# Reading a nanobody interface with an Hpt domain

The target is an Hpt domain-containing protein from Spirochaetota.

Target sequence: MMTVNTAEALARLDDDREIYEELIEAFLQDSPADMNNLRTAVSALDMVKIAYHAHKIKGAALTLGAERLSNCAEILEKAARKEEAADYPALFRDMEAEYTTAAEELASFNRSR

Starting nanobody, numbered sequentially along the chain: EVQLVESGGGLVQAGGSLRLSCAASGFTVSNALTYWYRQAPGKEREWVAAIGTRGNIQYADSVKGRFTISRDNSKNTVYLQMNSLKPEDTAVYYCNVLRITSSGALADYWGQGTQVTVSS

Predicted complex (target, then binder):
């Protein structure tokens, strides 16, 4: 079962598949660096950088229909912005699992053309 | 090989103090995120204090103001100073170290634990 709702994301783009595929390509190109930066920020307990990189992934995920990834990213972002005492490695690992799943689904979507 | 050895536990009366040590070998503690966890009988393990690679510190609400985490890079050791101890602090205390591996994963390592018992 797919976790990315590509039909809903396409509908918001007036079914413009070319634009959606370009957004996917940009995400797949840029997001690995954001995930790496987030991992480093977590190891440093750097709340500002955690919030920043989680926010970027959340926005892109929401646009692409990756709602589970967006929800995990939002949890991590909000905890960091509030400077809550939390198990940030655990929150990051939840987000990383959803990121891996969503990224593979999005890559498959582009390959199916 | 990464090894973590906790020490400093023991029996103490309520209101007393203990200092726990987590001595590391096989890596440099300033390059890792360190958590102190505790687990009381019949309860789930919970984190109590953390120190990041850049020295940023967090405490759980239940210990804030009483516990202090610190790091001595010359001894490759992370400490937990526990003051104003309460019977509710009775638990096995573990240090947990998280490192970024060469593959980019966040790998964790655990010590064996040290028992802290606070009598009323």
């Amino acid at each position: 079962m797919m976790t990315v709702n590509t039909a809903e994301a396409l509908a918001r783009l007036d079914d413009d598949r070319e634009i959606y595929e370009e957004l996917i390509e940009a995400f797949l190109q840029d997001s690995p660096a954001d995930m790496n930066n987030l991992r480093t920020a977590v190891s440093a307990l750097d709340m500002v950088k955690i919030a920043y990189h989680a926010h970027k992934i959340k926005g892109a995920a929401l646009t692409l229909g990756a709602e589970r990834l967006s929800n995990c990213a939002e949890i991590l972002e909000k905890a960091a912005r509030k400077e809550e005492a939390a198990d940030y490695p655990a929150l990051f690992r939840d987000m990383e699992a959803e990121y891996t799943t969503a990224a593979e689904e999005l890559a498959s979507f582009n390959r199916s053309r | 090989e990464v090894q973590l050895v906790e020490s400093g536990g023991g029996l103490v009366q309520a209101g007393g103090s203990l200092r726990l040590s987590c001595a590391a070998s096989g890596f440099t503690v300033s390059n890792a995120l360190t958590y102190w966890y505790r687990q009381a009988p019949g309860k789930e393990r919970e984190w109590v204090a953390a120190i990041g690679t850049r020295g940023n510190i967090q405490y759980a609400d239940s210990v804030k103001g009483r516990f202090t985490i610190s790091r001595d890079n010359s001894k490759n050791t992370v400490y937990l100073q526990m003051n104003s101890l309460k019977p509710e602090d009775t638990a096995v205390y573990y240090c947990n170290v998280l490192r970024i591996t060469s593959s980019g994963a966040l790998a964790d390592y655990w010590g064996q634990g040290t028992q802290v018992t606070v009598s009323s």

All structures and effects here are computed rather than measured, with each outcome resting on how a model rates the predicted interface.

## CDR2 and the end of a target helix

The binder's T53 rests against target S43, and their backbones share a hydrogen bond. What happens with T53R?

Prediction: The variant scores far below the starting design, and the model cannot place it on the target with confidence. There are no reliable new contacts to read, but a long arginine may be hard to fit where the backbones come so close. T53 stays.

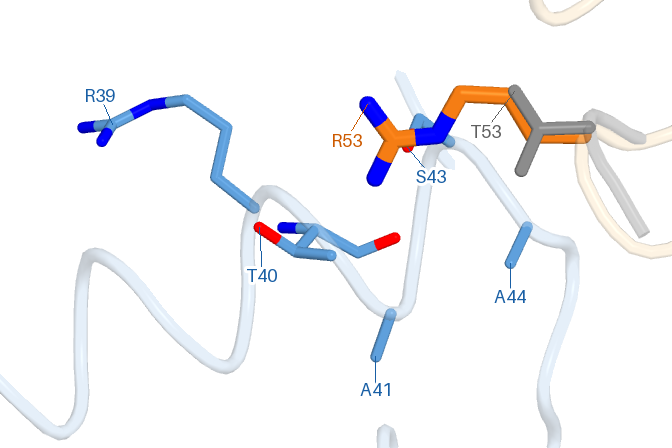
T53R overlaid on the starting pose near target R39, T40, S43 and A44, with the old side chain in gray, the new one in orange and target residues in blue. These views use one predicted model apiece and draw its polar contacts as dashes; only those that persist from model to model count as bonds in the text.

Next door, the binder's G52 only grazes target S43, A44 and L45. How does G52H fare?

Prediction: This substitution is expected to reduce affinity sharply, and no dependable complex emerges. Glycine has no side chain, so its light contact may reflect a close approach that leaves no room for a ring. The starting design remains the current lead.

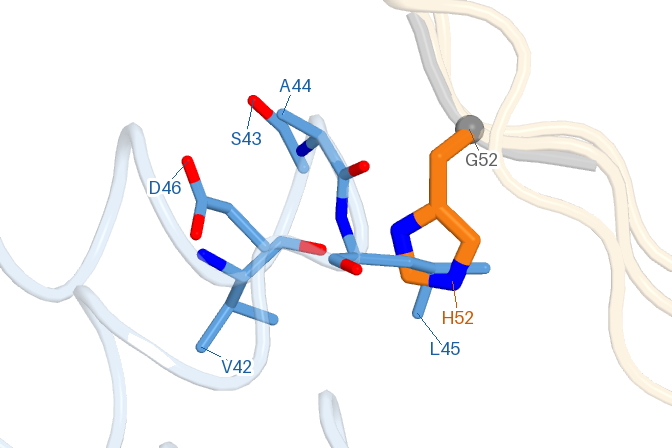
G52H overlaid on the starting pose, beside target V42 through D46.

## CDR3 and the target's arginines

The binder's L98 lies against target P89. What does L98H do?

Prediction: It scores far above the starting design and becomes the current lead. H98 keeps the P89 contact and adds a hydrogen bond to target R93, while the binder's L106 gains packing against that same arginine. Histidine probably suits this spot because its ring offers both a surface for the proline and a nitrogen that can accept a hydrogen bond.

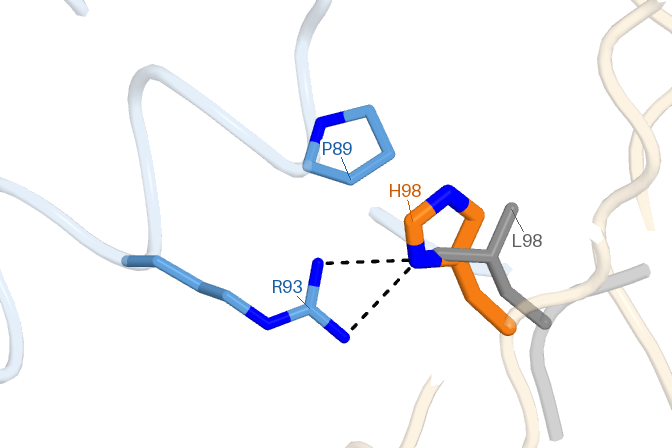
L98H with target P89 and R93.

With H98 carried forward, consider the binder's G104, whose backbone hydrogen-bonds to target R39. Does G104Y change anything?

Prediction: The variant scores about level with the current lead and is not adopted. Y104 makes the same backbone bond and adds no contact, which suggests that the main chain does the work here.

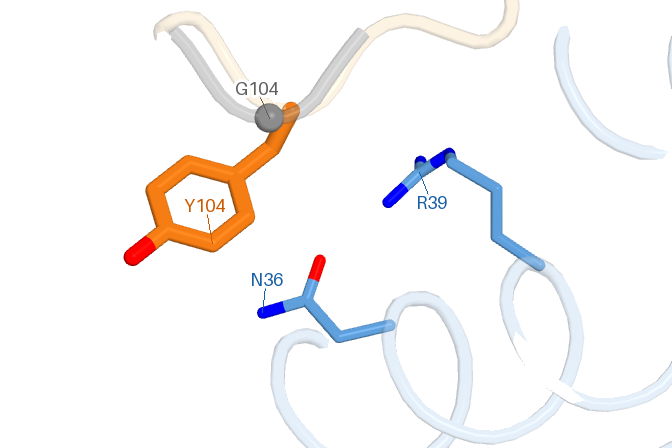
G104Y with target N36 and R39.

## CDR1 and CDR2 around the target's loops

In CDR1, the binder's L33 nestles among target V42, S43, L45 and P89. How does this largely nonpolar patch take L33M?

Prediction: A large reduction in affinity is expected. Methionine touches the same residues, although the binder's L106 loses its packing against target R93. The local contacts do not explain so large a drop; perhaps branched leucine fills the space better than a flexible, unbranched chain.

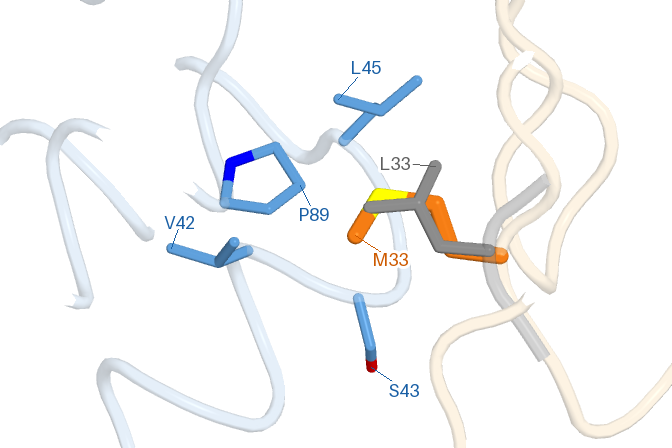
L33M among target V42, S43, L45 and P89.

The binder's Q58 hydrogen-bonds to the backbone of target E84 and A86 and leans on A85 and Y88. What follows from Q58W?

Prediction: It scores below the current lead. W58 keeps the A85 contact and bonds to the backbone of target E83, but gives up glutamine's other partners. Contacts elsewhere go too, including the bond from binder N56 to the backbone of target L45. A slim amide that can both donate and accept hydrogen bonds seems to match this loop better than a bulky indole.

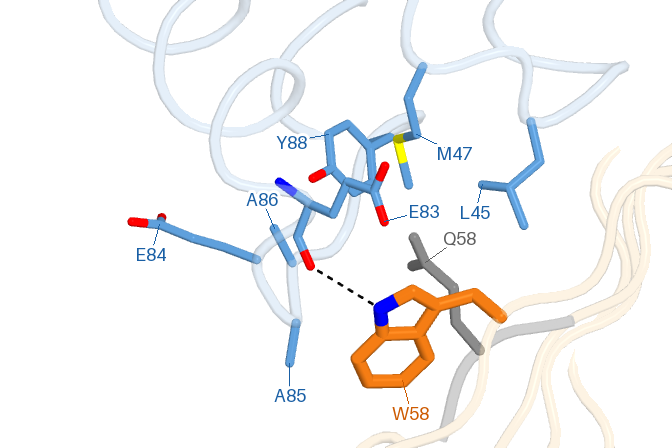
Q58W with target E83 through A86 and Y88.

Return to the binder's G52, still in faint contact with target S43, A44 and L45. What about G52W?

Prediction: The design falls far below the current lead, with no trustworthy placement on the target. Histidine and tryptophan give the same result, consistent with too little space for a ring at this position.

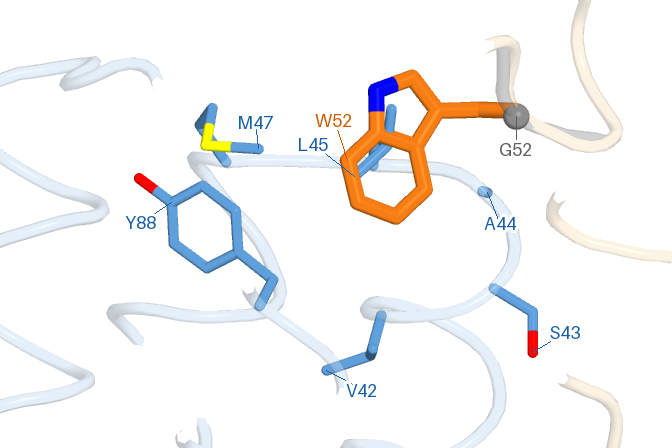
G52W overlaid on the earlier design's pose, near target V42 through L45, M47 and Y88.

## CDR3 against the target's helices

The binder's I100 packs against target R39 and T40. Valine is one carbon smaller, so what does I100V bring?

Prediction: The substitution is expected to reduce affinity. V100 still reaches R39 but no longer T40, and the packing between binder L106 and target R93 disappears. The likely cost is lost reach, with no new interaction to make up for it.

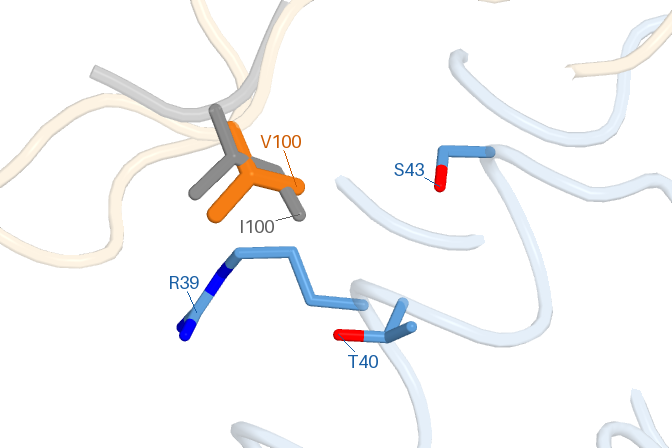
I100V with target R39, T40 and S43.

The binder's H98 touches target P89 and hydrogen-bonds to R93. Where does H98V land?

Prediction: Below the current lead. Valine keeps the P89 contact, but its side chain cannot hydrogen-bond, and binder L33, Q58 and L106 each lose some packing. A new salt bridge from binder D108 to target R93 does not make up the difference. Both leucine and valine trail histidine, which points to the value of its bond to R93.

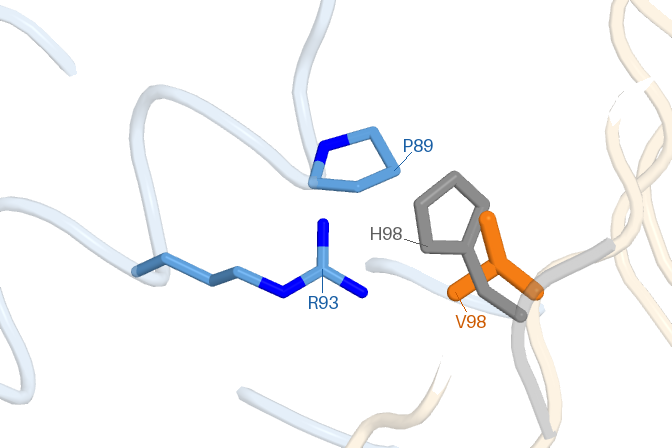
H98V with target P89 and R93.

## The rim of the interface

The binder's Y59, in CDR2, just brushes target A85. What is the effect of Y59N?

Prediction: Expected affinity is essentially unchanged, and Y59 is retained. Asparagine makes the same glancing contact, so the aromatic ring appears to contribute little to the interface.

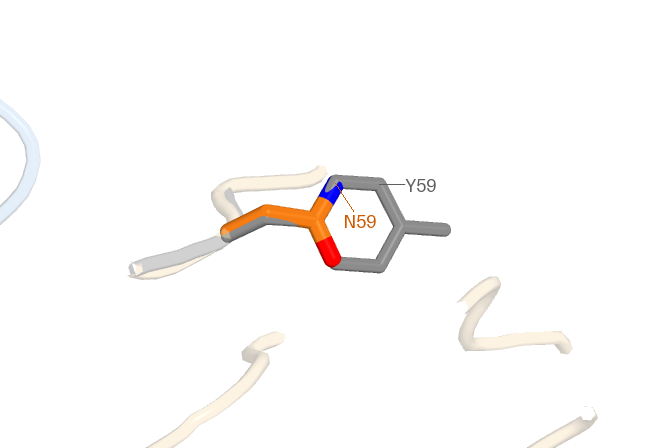
Y59N, with no target residue near enough to be drawn.

In CDR3, the binder's S103 has no consistent partner on the target. How does S103G compare?

Prediction: It scores on a par with the current lead, which stays in place. G103 finds no steady partner either. Binder Q58 loses its bond to the backbone of target E84 at no evident cost, suggesting that this particular bond is dispensable.

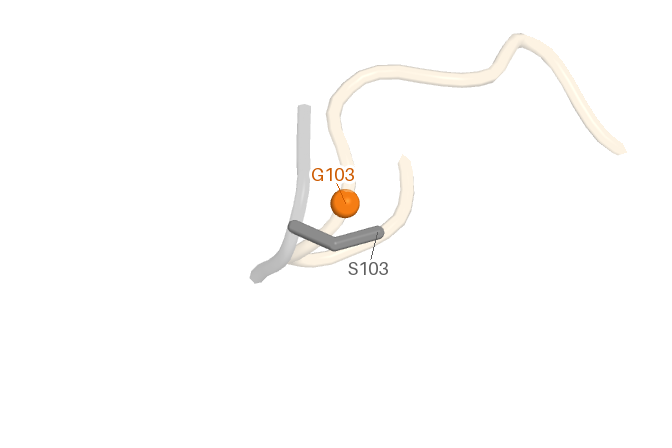
S103G, with no target residue in drawing range.

The binder's D108 sits against target R93. What comes of D108E, which keeps the charge and lengthens the side chain?

Prediction: It is expected to enhance affinity, and L98H/D108E becomes the current lead. Yet E108 only skims R93 and forms no salt bridge with it. The contacts do not account for this gain.

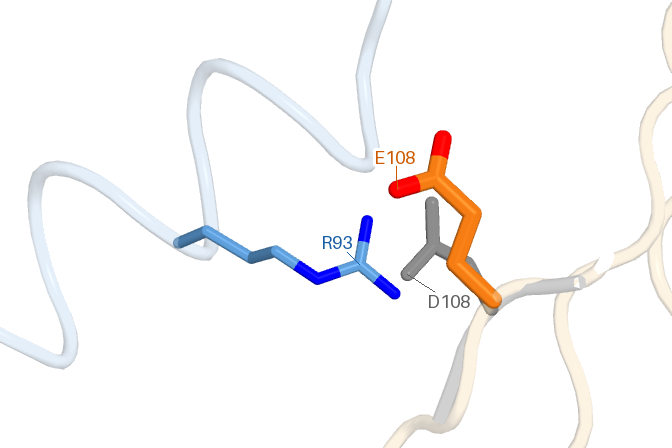
D108E with target R93.

## CDR3 between target R39 and R93

The binder's L106 now packs against target R39, F92 and R93, and its backbone hydrogen-bonds to R93. How does L106E do between these arginines?

Prediction: It scores far below the current lead. E106 loses leucine's contacts and sits near target E96, a like charge. Binder H98 also loses its bond to R93, while binder E108 gains a salt bridge to that arginine. The site seems to want a nonpolar group against the phenylalanine and the arginines' carbon chains, and repulsion may add to the penalty.

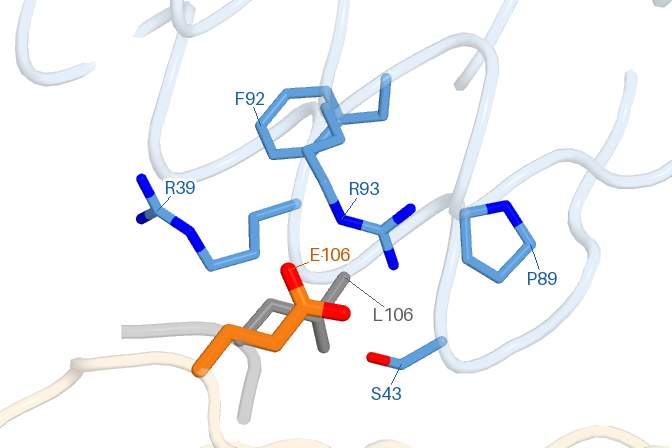
L106E with target R39, P89, F92 and R93.

The binder's G104 still holds target R39 through its backbone. What does a round with G104E show?

Prediction: Little change in affinity is expected, so glycine stays. E104 preserves the backbone bond and adds a hydrogen bond to target N36, without apparent benefit. Glycine, tyrosine and glutamate score alike, as they should if the backbone contact is what matters.

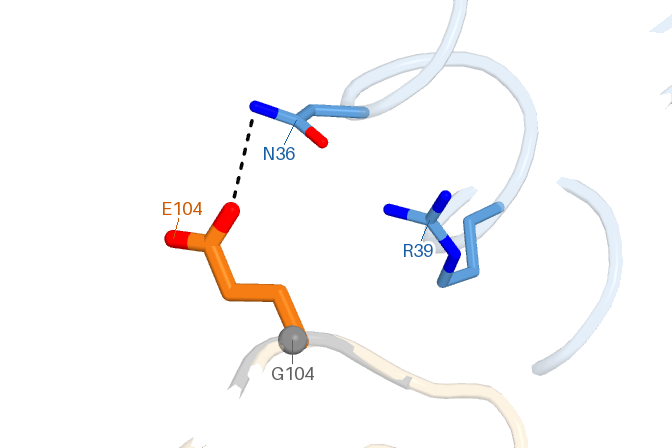
G104E with target N36 and R39.

Back at the binder's I100, a nonpolar side chain covers target R39 and T40. What happens when I100D puts a charge there?

Prediction: The two designs score about the same, and isoleucine is kept. D100 packs against R39, forms a salt bridge with it and hydrogen-bonds to T40. Binder L106 meanwhile trades its packing on target R93 for P89. Aspartate, unlike valine, still engages both R39 and T40, which may be why this short side chain is tolerated.

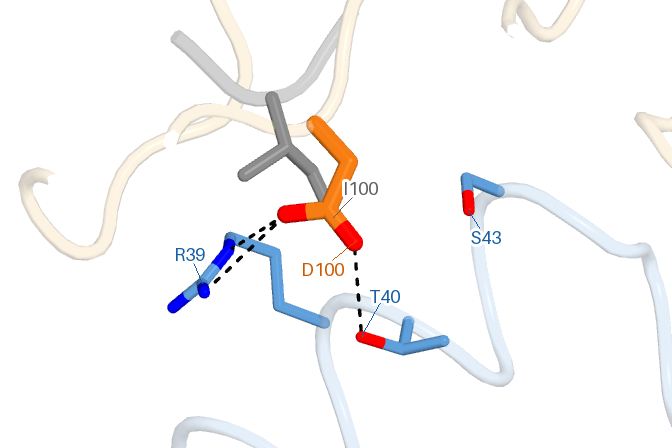
I100D with target R39, T40 and S43.

The binder's A105 makes only slight contact with target R39. Does A105E make a difference?

Prediction: Hardly any, and it is not carried forward. Glutamate's contact with R39 is just as slight, with no salt bridge. An opposite charge nearby apparently adds little unless the geometry brings the groups together.

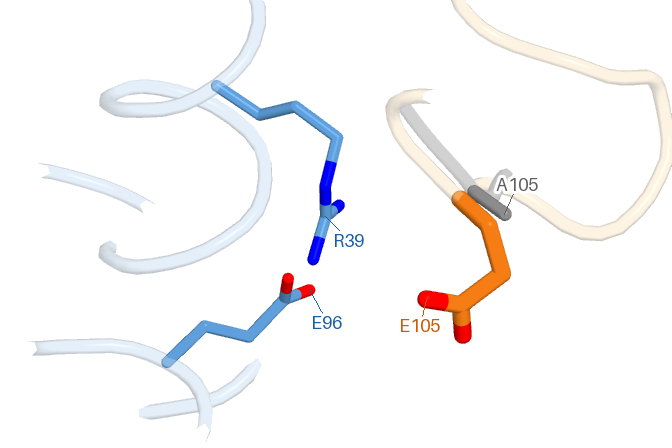
A105E with target R39 and E96.

Consider again the binder's L106, lying against target R39, F92 and R93. How does the polar but uncharged L106N perform?

Prediction: Affinity is expected to fall. N106 retains only the packing against R39. Once more, binder H98 loses its bond to target R93 as binder E108 gains a salt bridge there. Both polar replacements give up the F92 and R93 contacts, a plausible shared cost, and asparagine may suffer less because it carries no charge to repel target E96.

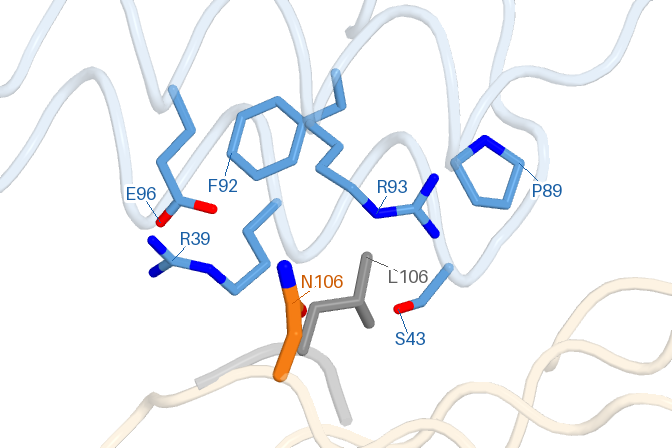
L106N with target R39, F92, R93 and E96.

## The flanks of CDR2

The binder's A50 is just within reach of target L45. What does the larger side chain of A50L do?

Prediction: The variant scores far below the current lead, and the model settles on no convincing complex. Crowding is a plausible cause, either against the target or within the nanobody, though there are no reliable contacts to confirm it.

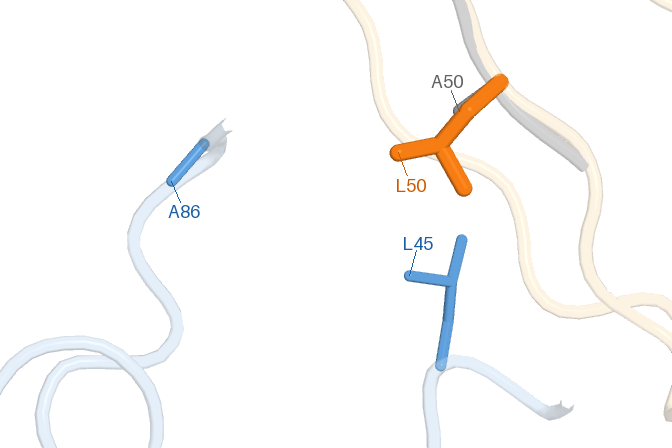
A50L overlaid on the earlier design's pose, with target L45 and A86.

The binder's Y59 still makes its marginal contact with target A85. What if Y59F removes the hydroxyl?

Prediction: It roughly ties with the current lead and is not adopted. F59 touches A85 just as lightly. Taken with Y59N, this suggests that the interface depends on neither the hydroxyl nor the ring.

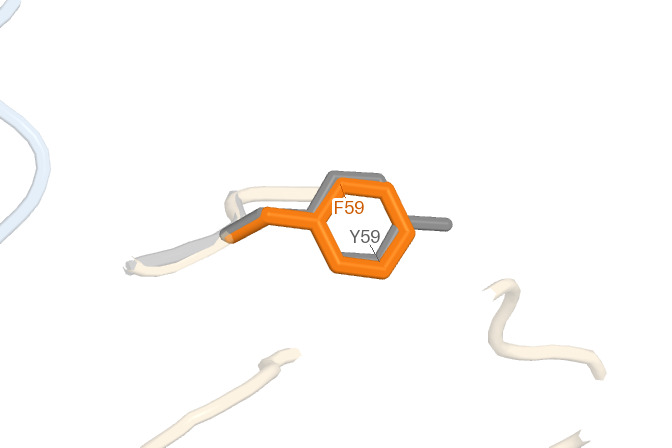
Y59F, with no target residue close enough to appear.

## The whole interface

The best design overall is L98H/D108E, which scores far above the start and has a confidently predicted interface.

Final sequence: EVQLVESGGGLVQAGGSLRLSCAASGFTVSNALTYWYRQAPGKEREWVAAIGTRGNIQYADSVKGRFTISRDNSKNTVYLQMNSLKPEDTAVYYCNVHRITSSGALAEYWGQGTQVTVSS

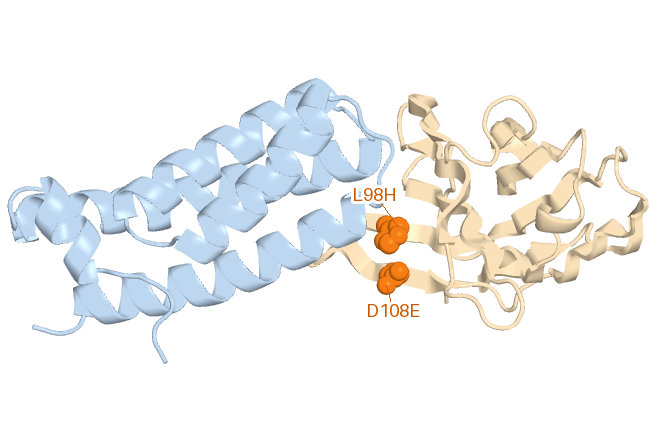
The final complex, with the target in pale blue, the binder in pale orange and the L98H/D108E side chains as orange spheres.

What does this target want from a binder? The predictions favor leucine at binder position 33, against target V42, S43, L45 and P89, and at 106, against target R39, F92 and R93. At binder position 98 they favor histidine, which both covers target P89 and hydrogen-bonds to R93. Binder position 100 does best when it engages both R39 and T40 of the target, whether through nonpolar packing or polar bonds. Glutamate is preferred to aspartate at binder position 108, for reasons the contacts leave open.

Along the target's loops, the modelled interface features hydrogen bonds to the backbone from binder Y35, N56 and Q58. Only Q58 is varied, and its amide is favored over tryptophan. Binder positions 59, 103, 104 and 105 tolerate the substitutions tried but gain nothing from them.

The predictions argue against bulky residues at binder positions 50, 52 and 53, methionine at 33, valine at 98 or 100, and polar side chains at 106. They also give little reason to chase salt bridges to the target's arginines: no variant that gains one scores above the design it comes from.